In Silico Affinity Maturation of an Antibody Against an ACT Domain-Containing Protein

The target is an ACT domain-containing protein from Oligoflexus, possibly one domain of a longer protein.

Target sequence: MLYHAEILARDEEGVMERILRVFRHRGYSTRTLRATCDQEQNLIHIEIEGDSERPLSQLSLQIEKLCEVIEVTVGSLPAVLPKFESRGLNQVMRRPVYASSSRG

Starting antibody, heavy and light variable domains, each numbered sequentially along the chain: VH: EVQLVQSGAEVKKPGASVKVSCKASGFTYKNPLVHWVRQRPGQGLEWIGWIIIRDGNAMFDPKFQGKARITVDASISTAYLELSRLRSDDTAVYYCSRGFLKYWGQGTLVTVSS VL: AVVMTQTPLSLPVTLGQPASISCKSSQSLFYGSFSYRLNWFQQRPGQSPKRLIYLLSNRDSGVPDRFSGSGSGTDFTLKISRVEAEDLGVYYCWQKGPFGGTFGQGTKLEIK

Predicted structure:
Amino acid sequence: MLYHAEILARDEEGVMERILRVFRHRGYSTRTLRATCDQEQNLIHIEIEGDSERPLSQLSLQIEKLCEVIEVTVGSLPAVLPKFESRGLNQVMRRPVYASSSRG
Amino acid sequence: EVQLVQSGAEVKKPGASVKVSCKASGFTYKNPLVHWVRQRPGQGLEWIGWIIIRDGNAMFDPKFQGKARITVDASISTAYLELSRLRSDDTAVYYCSRGFLKYWGQGTLVTVSS
Amino acid sequence: AVVMTQTPLSLPVTLGQPASISCKSSQSLFYGSFSYRLNWFQQRPGQSPKRLIYLLSNRDSGVPDRFSGSGSGTDFTLKISRVEAEDLGVYYCWQKGPFGGTFGQGTKLEIK
Repeated sequence: MLYHAEILARDEEGVMERILRVFRHRGYSTRTLRATCDQEQNLIHIEIEGDSERPLSQLSLQIEKLCEVIEVTVGSLPAVLPKFESRGLNQVMRRPVYASSSRG
Repeated sequence: EVQLVQSGAEVKKPGASVKVSCKASGFTYKNPLVHWVRQRPGQGLEWIGWIIIRDGNAMFDPKFQGKARITVDASISTAYLELSRLRSDDTAVYYCSRGFLKYWGQGTLVTVSS
Repeated sequence: AVVMTQTPLSLPVTLGQPASISCKSSQSLFYGSFSYRLNWFQQRPGQSPKRLIYLLSNRDSGVPDRFSGSGSGTDFTLKISRVEAEDLGVYYCWQKGPFGGTFGQGTKLEIK
């Protein structure tokens, strides 16, 4: 089934890795990831979409255990929802590419 | 068994301040987040802001910046909404809520009249 | 800023018949941080609001399956397949942003 997870967390170093590790280790594939930061409040809002055969309640319980996580909501995508978002494969959450490779 | 219990109704004069409390019980979250929502008589719901109880970080809808303060006393699992310089159009029921607006307090009527 | 507009503002219904409430956003919510975070709330007379639907179409526990949410882009709908007396009240859509949200004006569901 397709799922959507929404996570609000403190933007501590390594929080994204700790969150994604739960998804990977618990059998929740990740197709789309989107994050928005608020630097004044040191918060990160994370949306993850993917698929899994596992219960969604288990995912939310495991994410809630992380000390940086403030709130989490996990739900299924609608059964008849078209696959319009499947085109967002290039969502790389990275800093701007800098010119360090120009010395090569 | 998850409960949010708010303080009782208040009657205030214009220019005064009010402090509404919201006490949570039955919650085991490490970083509880509390929302505040306003409903003026005969009107719809308006989101005011939220606070993270453990560390006191708060965020507000721009409409309420400088009007509202949200504070916490984590030792008693209680969040507070404080409104300053009250006007008659601040008369409303004020709700606290948790769990992305899943759990709601009973509401606190604040009446501002001369 | 996203503005949520509900129609109708008042919806007279007959018990046992279907009802449909529309919510439109001033900006597209399709495919992005906003499109899956449309929620619906019910407020019965004299009661606190109650969340019915989260993440577009997911019913909260205890919500009857006669309630369904759907939509995409700017247009969203709450449907009640067969209205019951306990369904009277006001219904709000709510678009959740990353750090806040916006309610629609409400739709009052009333008999006759």

Every structure and binding effect described here is a computed estimate, not a measurement, and would need to be confirmed by experiment.

Trial 1. The first mutant carries heavy N57T and heavy G99K, a predicted gain over the starting antibody, and it becomes the parent. In CDR-H2, the N57 side chain hydrogen-bonds to the backbone of the target's Q41; T57 keeps only side-chain packing against Q41. In CDR-H3, G99 just grazes the target's E71, whereas K99 forms a salt bridge with the target's E64. Lysine's positive charge suits that glutamate, which may help, but the two mutations are not tested apart.

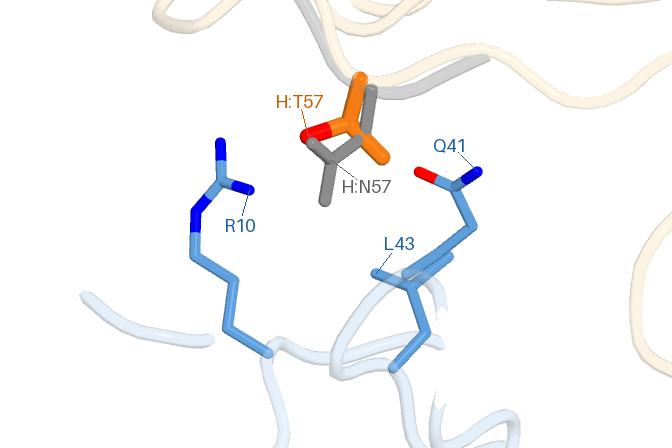
Heavy N57T, with the old side chain in gray, the new one in orange and the target's R10, Q41 and L43 in blue. Dashes in these pictures mark polar contacts in a single prediction; the discussion ignores those that don't recur across predictions.

Trial 2. Light S33T, F34Y, Y36D and F99M come together in a mutant expected to be a weaker binder, so the parent stays. In CDR-L1, T33 gains contact with the target's H4 and E49, but Y34 loses F34's hold on P82, and D36 makes only a light contact with L77 where Y36 lightly met H4. In CDR-L3, F99 lies across L8, T36, C37, D38, L43 and H45; M99 just brushes the last three. The antibody also shifts, and heavy M59 leaves Q41. Losing the broad aromatic ring at 99 is a plausible cause, though not an isolated one.

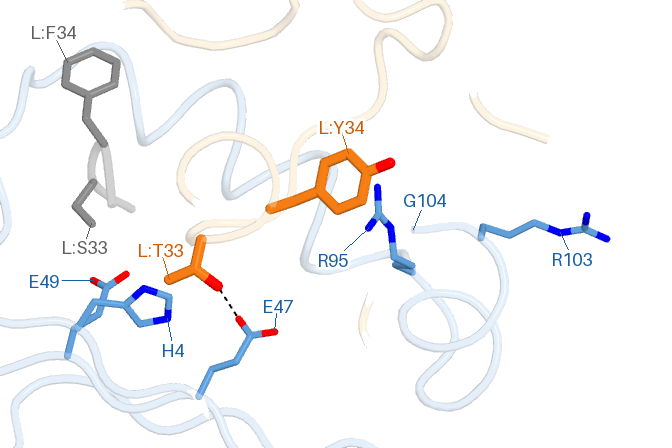
Light F34Y and S33T near the target's H4, E47 and E49.

Trial 3. Heavy P32L and T57N with light G97S and P98I leave predicted binding about the same, and the parent is kept. Neither P32 nor L32, in CDR-H1, holds the target. N57 restores the hydrogen bond to the backbone of the target's Q41. In CDR-L3, S97 gives up G97's faint contact with E6, while I98 adds T36 to P98's contact with H45. The binding pose moves: light R37 gains a salt bridge with E6, but light F99 comes away from L43 and H45. Gains and losses may simply offset each other.

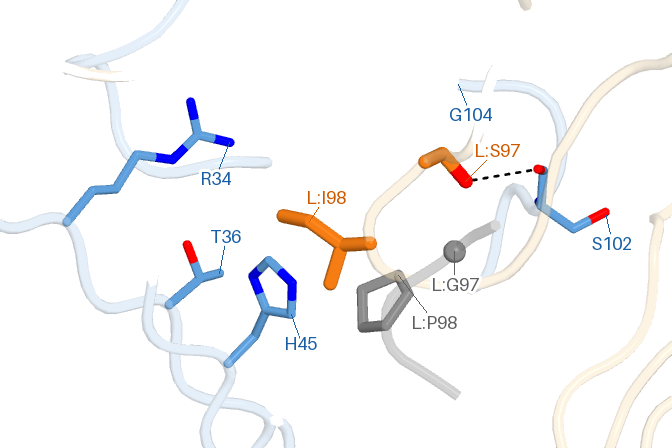
Light P98I and G97S near the target's R34, T36 and H45.

Trial 4. Combining heavy N31E and D55T with light Y31I and P98T gives a predicted loss, so this mutant is dropped. In CDR-H2, D55 holds the target's R10 by a salt bridge that T55 cannot make, yet E31 in CDR-H1 now forms one with the same arginine. In CDR-L1, Y31 rests against R34 and Y98, while I31 only skims R34. In CDR-L3, T98 touches T36 as well as H45. After a shift in pose, light R37 even gains a salt bridge with E6 and a hydrogen bond to H45. These contacts do not clearly explain the loss.

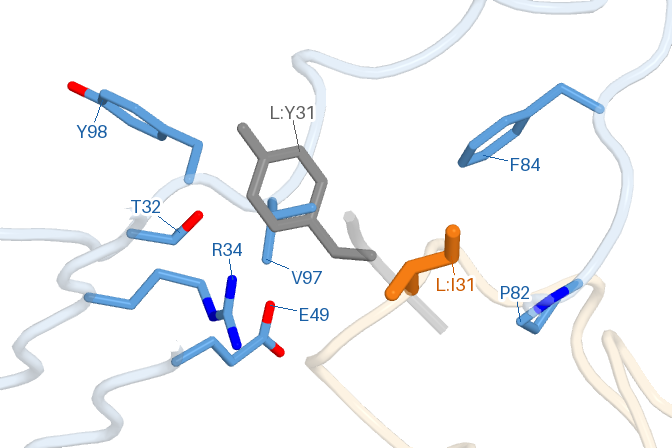
Light Y31I near the target's R34, E49 and Y98.

Trial 5. Heavy P32K, K99G and F100Y join light K96R in a mutant that is predicted to boost binding; it replaces the parent. In CDR-H1, P32 has no lasting contact, but K32 reaches the backbone of the target's V69 with its side chain, lies against V69 and I70, and pairs backbone to backbone with I70. In CDR-H3, G99 gives up the salt bridge with E64, and Y100 stays against E71 but loses F100's contact with L8 and its backbone hydrogen bond to E71. In CDR-L3, R96 keeps the salt bridge with E6. As the pose changes, heavy L33 gains a backbone hydrogen bond to E71 and light R37 a salt bridge with E6, while light Y31 leaves R34 and light F99 leaves H45. Lysine's polar side chain probably helps at 32, though four mutations share the result.

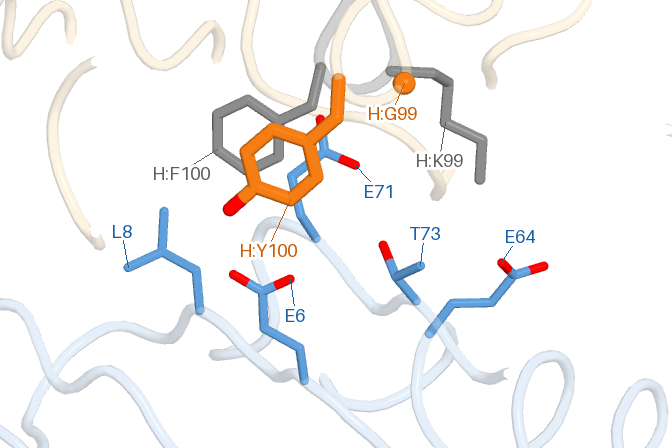
Heavy F100Y and K99G near the target's E6, L8, E64 and E71.

Trial 6. Heavy L33I, alone in CDR-H1, is predicted to diminish binding, and the parent stands. L33 touches the target's L8, I70 and E71 and makes a backbone hydrogen bond to E71. I33 keeps all of this except L8. The pose also shifts, costing heavy K32 its backbone pairing with I70 and light Y54 its hydrogen bond to the backbone of V74, although light F99 regains H45. Both side chains are greasy and equal in size, so the difference in branching may be what matters.

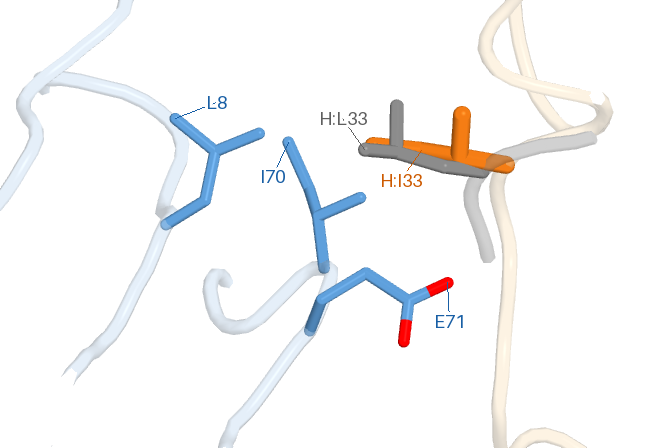
Heavy L33I near the target's L8, I70 and E71.

Trial 7. The mutant with heavy K32M and Y100D plus light F30L and L56I shows a large predicted loss and is not carried forward. M32 holds none of K32's contacts with the target's V69 and I70. D100 makes a backbone hydrogen bond to E71 and another hydrogen bond to T73, but its negative charge sits close to that of E71. In the light chain, position 30 is idle before and after, and I56 drops L56's slight contact with P82. The pose shifts, and heavy N31 and L33 both lose hydrogen bonds to E71. Repulsion between like charges is a likely contributor, alongside the loss of K32.

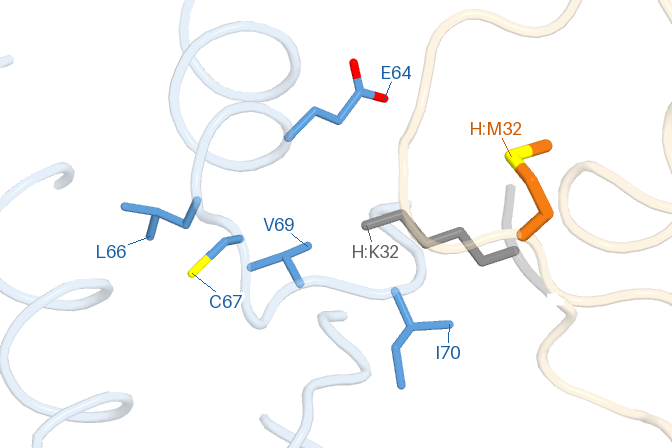
Heavy K32M near the target's L66, C67, V69 and I70.

Trial 8. Light R37Y, a single mutation in CDR-L1, is expected to be a stronger binder and becomes the new parent. R37 forms salt bridges with the target's E6 and E47 and lies against E6. Y37 trades those charge pairs for hydrogen bonds to H4 and E47 and spreads over H4, E6 and E47. The pose adjusts, bringing light L55 against G75. Tyrosine offers both an aromatic face and a polar hydroxyl, which may more than repay the lost charge.

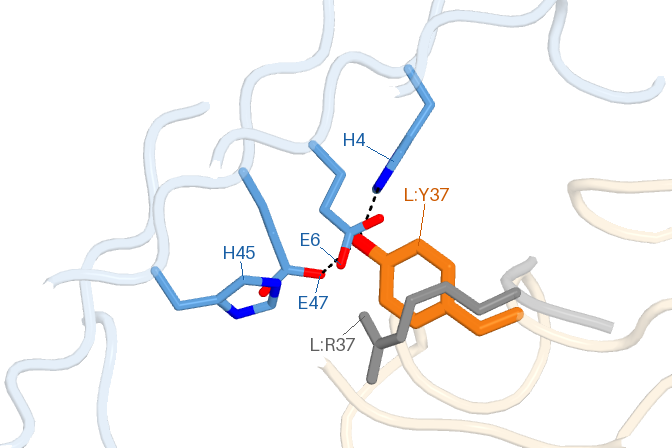
Light R37Y near the target's H4, E6, H45 and E47.

Trial 9. Heavy N31T and K32Y, with light L55F and P98G, bring a large predicted loss, and the parent is retained. T31 only skims the target's I70 and E71, where N31 hydrogen-bonds to E71. Y32 keeps the backbone pairing with I70 and adds a backbone hydrogen bond to E71, but loses K32's side-chain hydrogen bonds to the backbones of C67 and V69. In CDR-L2, F55 actually adds H4 and E6 to L55's contacts; in CDR-L3, G98 abandons H45. Fewer polar side-chain links from CDR-H1 may explain part of the drop, but no single mutation can be blamed.

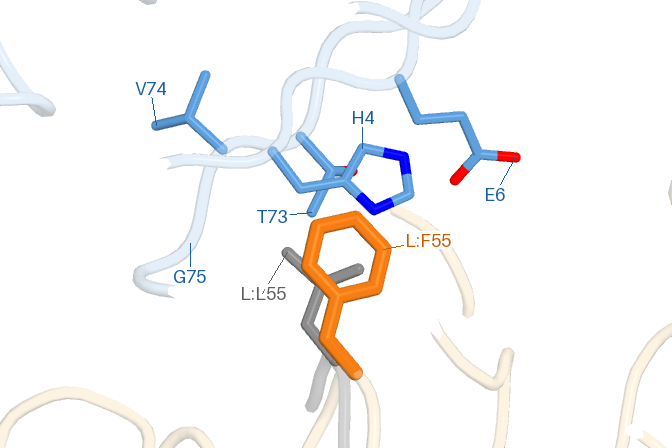
Light L55F near the target's H4, E6, T73, V74 and G75.

Trial 10. Light R96G, the only mutation here, causes a large predicted loss and is rejected. R96, in CDR-L3, forms a salt bridge with the target's E6; G96 has no side chain to replace it. Light P98 gains L8 and light F99 gains H45, but heavy K30 leaves E64, heavy N31 swaps its bond to E71 for one to the backbone of C67, and heavy K32 loses its own bond to that backbone. The missing positive charge opposite E6 is the simplest explanation.

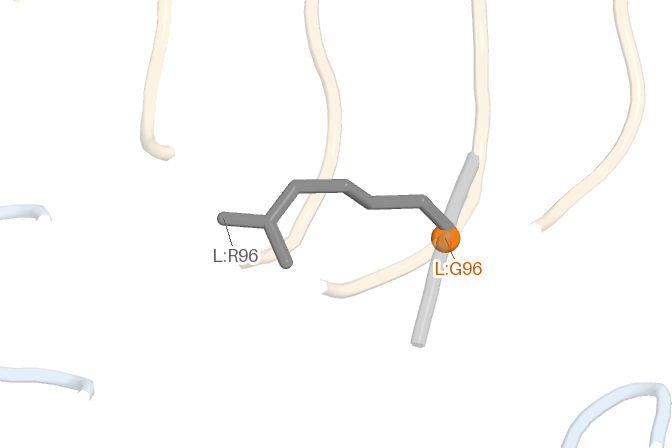
Light R96G, where no target residue lies close enough to be drawn.

Trial 11. Light Y37S returns to CDR-L1 and is expected to be a weaker binder, leaving the parent in place. S37 makes one hydrogen bond, to the target's E6, in place of Y37's bonds to H4 and E47 and its broad cover of H4, E6 and E47. With the shifted pose, heavy W50 meets L43, heavy M59 meets Q41 and heavy Y100 hydrogen-bonds to E6, yet heavy N31 loses E71 and heavy K32 loses V69's side-chain contact and the backbone pairing with I70. Serine is probably too small to cover this patch.

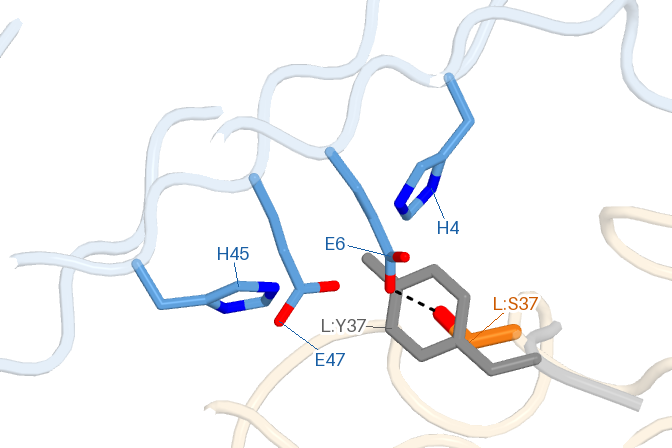
Light Y37S near the target's H4, E6, H45 and E47.

Trial 12. Light Y37V and R96S together give a large predicted loss, so the parent remains. V37 touches only the target's E6 and can make no side-chain hydrogen bond, while S96 loses the salt bridge with E6. Heavy Y100 gains a backbone hydrogen bond to E71 and contact with T73, and heavy W50 reaches L43, but the pose shifts and heavy K32 loses its grip on V69 and I70. The size of the drop resembles that of R96G alone, so the lost charge may dominate.

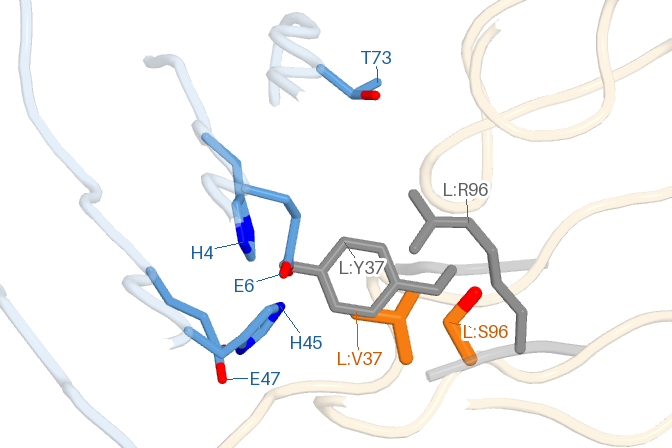
Light Y37V and R96S near the target's H4, E6, H45, E47 and T73.

Trial 13. Light Y36E, a lone mutation in CDR-L1, leaves predicted binding essentially unchanged, and the parent is kept. Y36 rests against the target's H4 and L77; E36 merely grazes P82. No other contact changes, so the packing made by Y36 seems to contribute little.

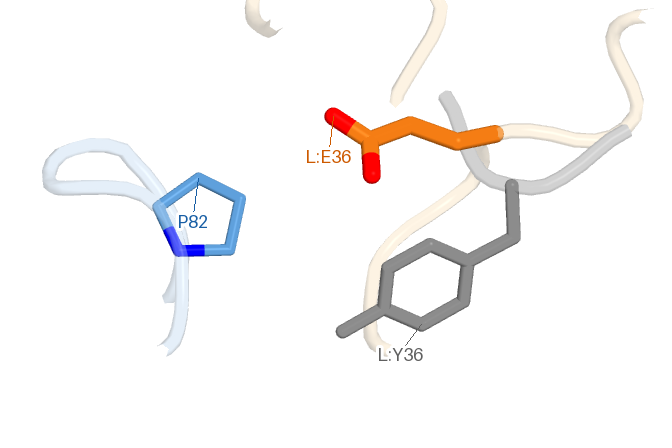
Light Y36E near the target's P82.

Trial 14. Light Y54H and F99V form a mutant with a predicted loss, and neither is adopted. H54, in the framework, keeps the hydrogen bond to the backbone of the target's V74 but drops Y54's contact with T73. In CDR-L3, V99 reaches neither L8 nor L43, both covered by F99. The pose shifts, and heavy K32 loses its hydrogen bonds to the backbones of C67 and V69. Valine's smaller side chain may leave a gap at 99, though Y54H could share the blame.

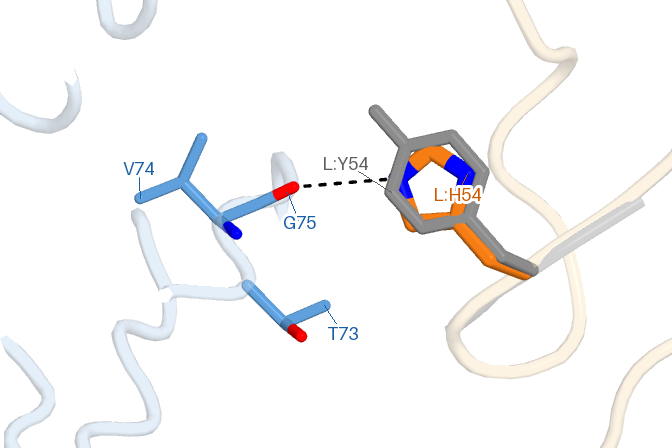
Light Y54H near the target's T73, V74 and G75.

Trial 15. Light Y37T is predicted to diminish binding, and the parent is unchanged. T37 only brushes the target's E6, losing both hydrogen bonds and the wide contact of Y37. Heavy W50, M59 and Y100 pick up L43, Q41 and E6 as the pose moves, but heavy N31 and L33 lose their bonds to E71, and light Y54 loses V74. Threonine has a hydroxyl but no ring, so polarity alone seems insufficient here.

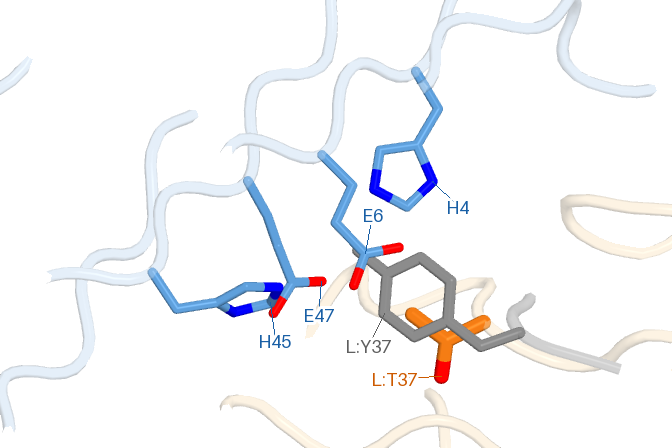
Light Y37T near the target's H4, E6, H45 and E47.

Trial 16. Heavy L33H paired with light Y37K is expected to be a weaker binder and is set aside. H33 still touches the target's I70 and E71 but loses L8 and the backbone hydrogen bond to E71. K37 forms a salt bridge with E47 and lies against E6, but gives up H4. Heavy W50 and M59 gain L8 and Q41, while light L55 leaves G75. Histidine is more polar than leucine and may suit L8 less well; the pair leaves each mutation's share unknown.

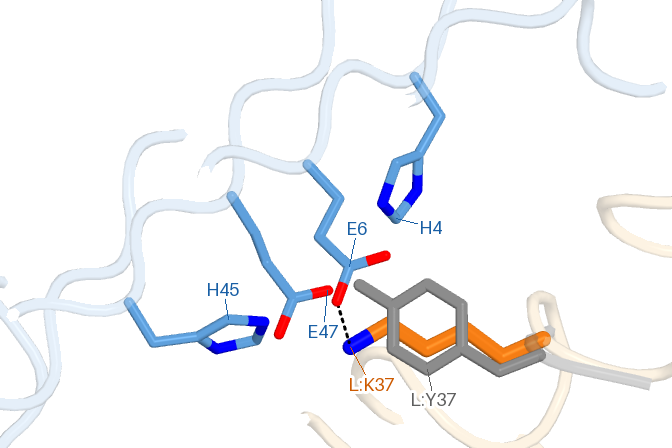
Light Y37K near the target's H4, E6, H45 and E47.

Trial 17. Heavy L33Y and light N58K produce a large predicted loss, and the parent holds. In the parent, L33 covers the target's L8, I70 and E71, while N58, in CDR-L2, sits against G75 and hydrogen-bonds to both the side chain and backbone of S76. For the mutant, the model settles on no reliable placement, so its contacts cannot explain the result. Tyrosine's extra bulk at 33 is one possible problem.

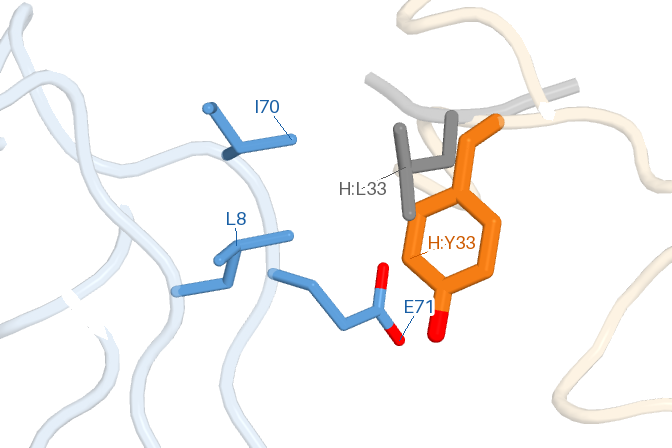
Heavy L33Y near the target's L8, I70 and E71.

The best design overall is the parent set by light R37Y. It carries heavy N57T, P32K and F100Y with light K96R and R37Y, and its predicted gain over the starting antibody is large.

Final antibody, heavy and light variable domains: VH: EVQLVQSGAEVKKPGASVKVSCKASGFTYKNKLVHWVRQRPGQGLEWIGWIIIRDGTAMFDPKFQGKARITVDASISTAYLELSRLRSDDTAVYYCSRGYLKYWGQGTLVTVSS VL: AVVMTQTPLSLPVTLGQPASISCKSSQSLFYGSFSYYLNWFQQRPGQSPKRLIYLLSNRDSGVPDRFSGSGSGTDFTLKISRVEAEDLGVYYCWQRGPFGGTFGQGTKLEIK

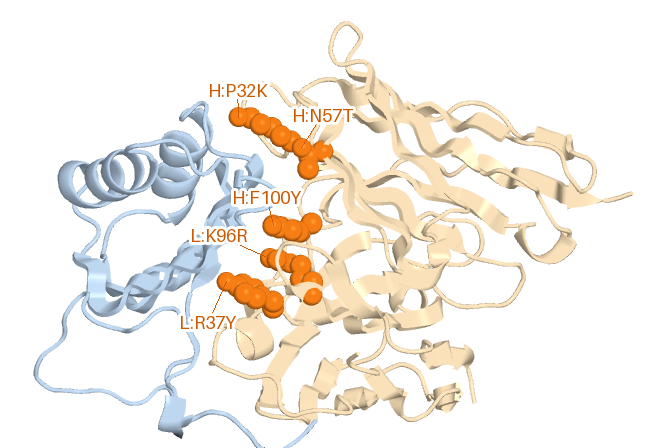
The whole final complex, with the target in pale blue, the antibody in pale orange and the side chains that differ from the start as orange spheres.

What this target wants from a binder, as far as the predictions show, is a positive charge at light 96 facing E6: glycine there is costly on its own. Light 37 favors tyrosine, which combines a ring with hydrogen bonding; arginine, serine and threonine are each predicted to be weaker in direct comparisons. Heavy 33 favors leucine against L8, I70 and E71, since even isoleucine costs binding.

Other preferences are less certain because mutations came together. Heavy 32 appears to suit lysine, which reaches the backbone around C67 and V69. Heavy 100 seems to suit an aromatic residue, and a negative charge beside E71 is best avoided. Light 99 probably wants phenylalanine against L8 and L43, as methionine and valine both appear in weaker mutants. Keeping heavy D55 opposite R10 and light N58 beside S76 is prudent, not proven. Light 36 tolerates glutamate, leaving it freer to vary.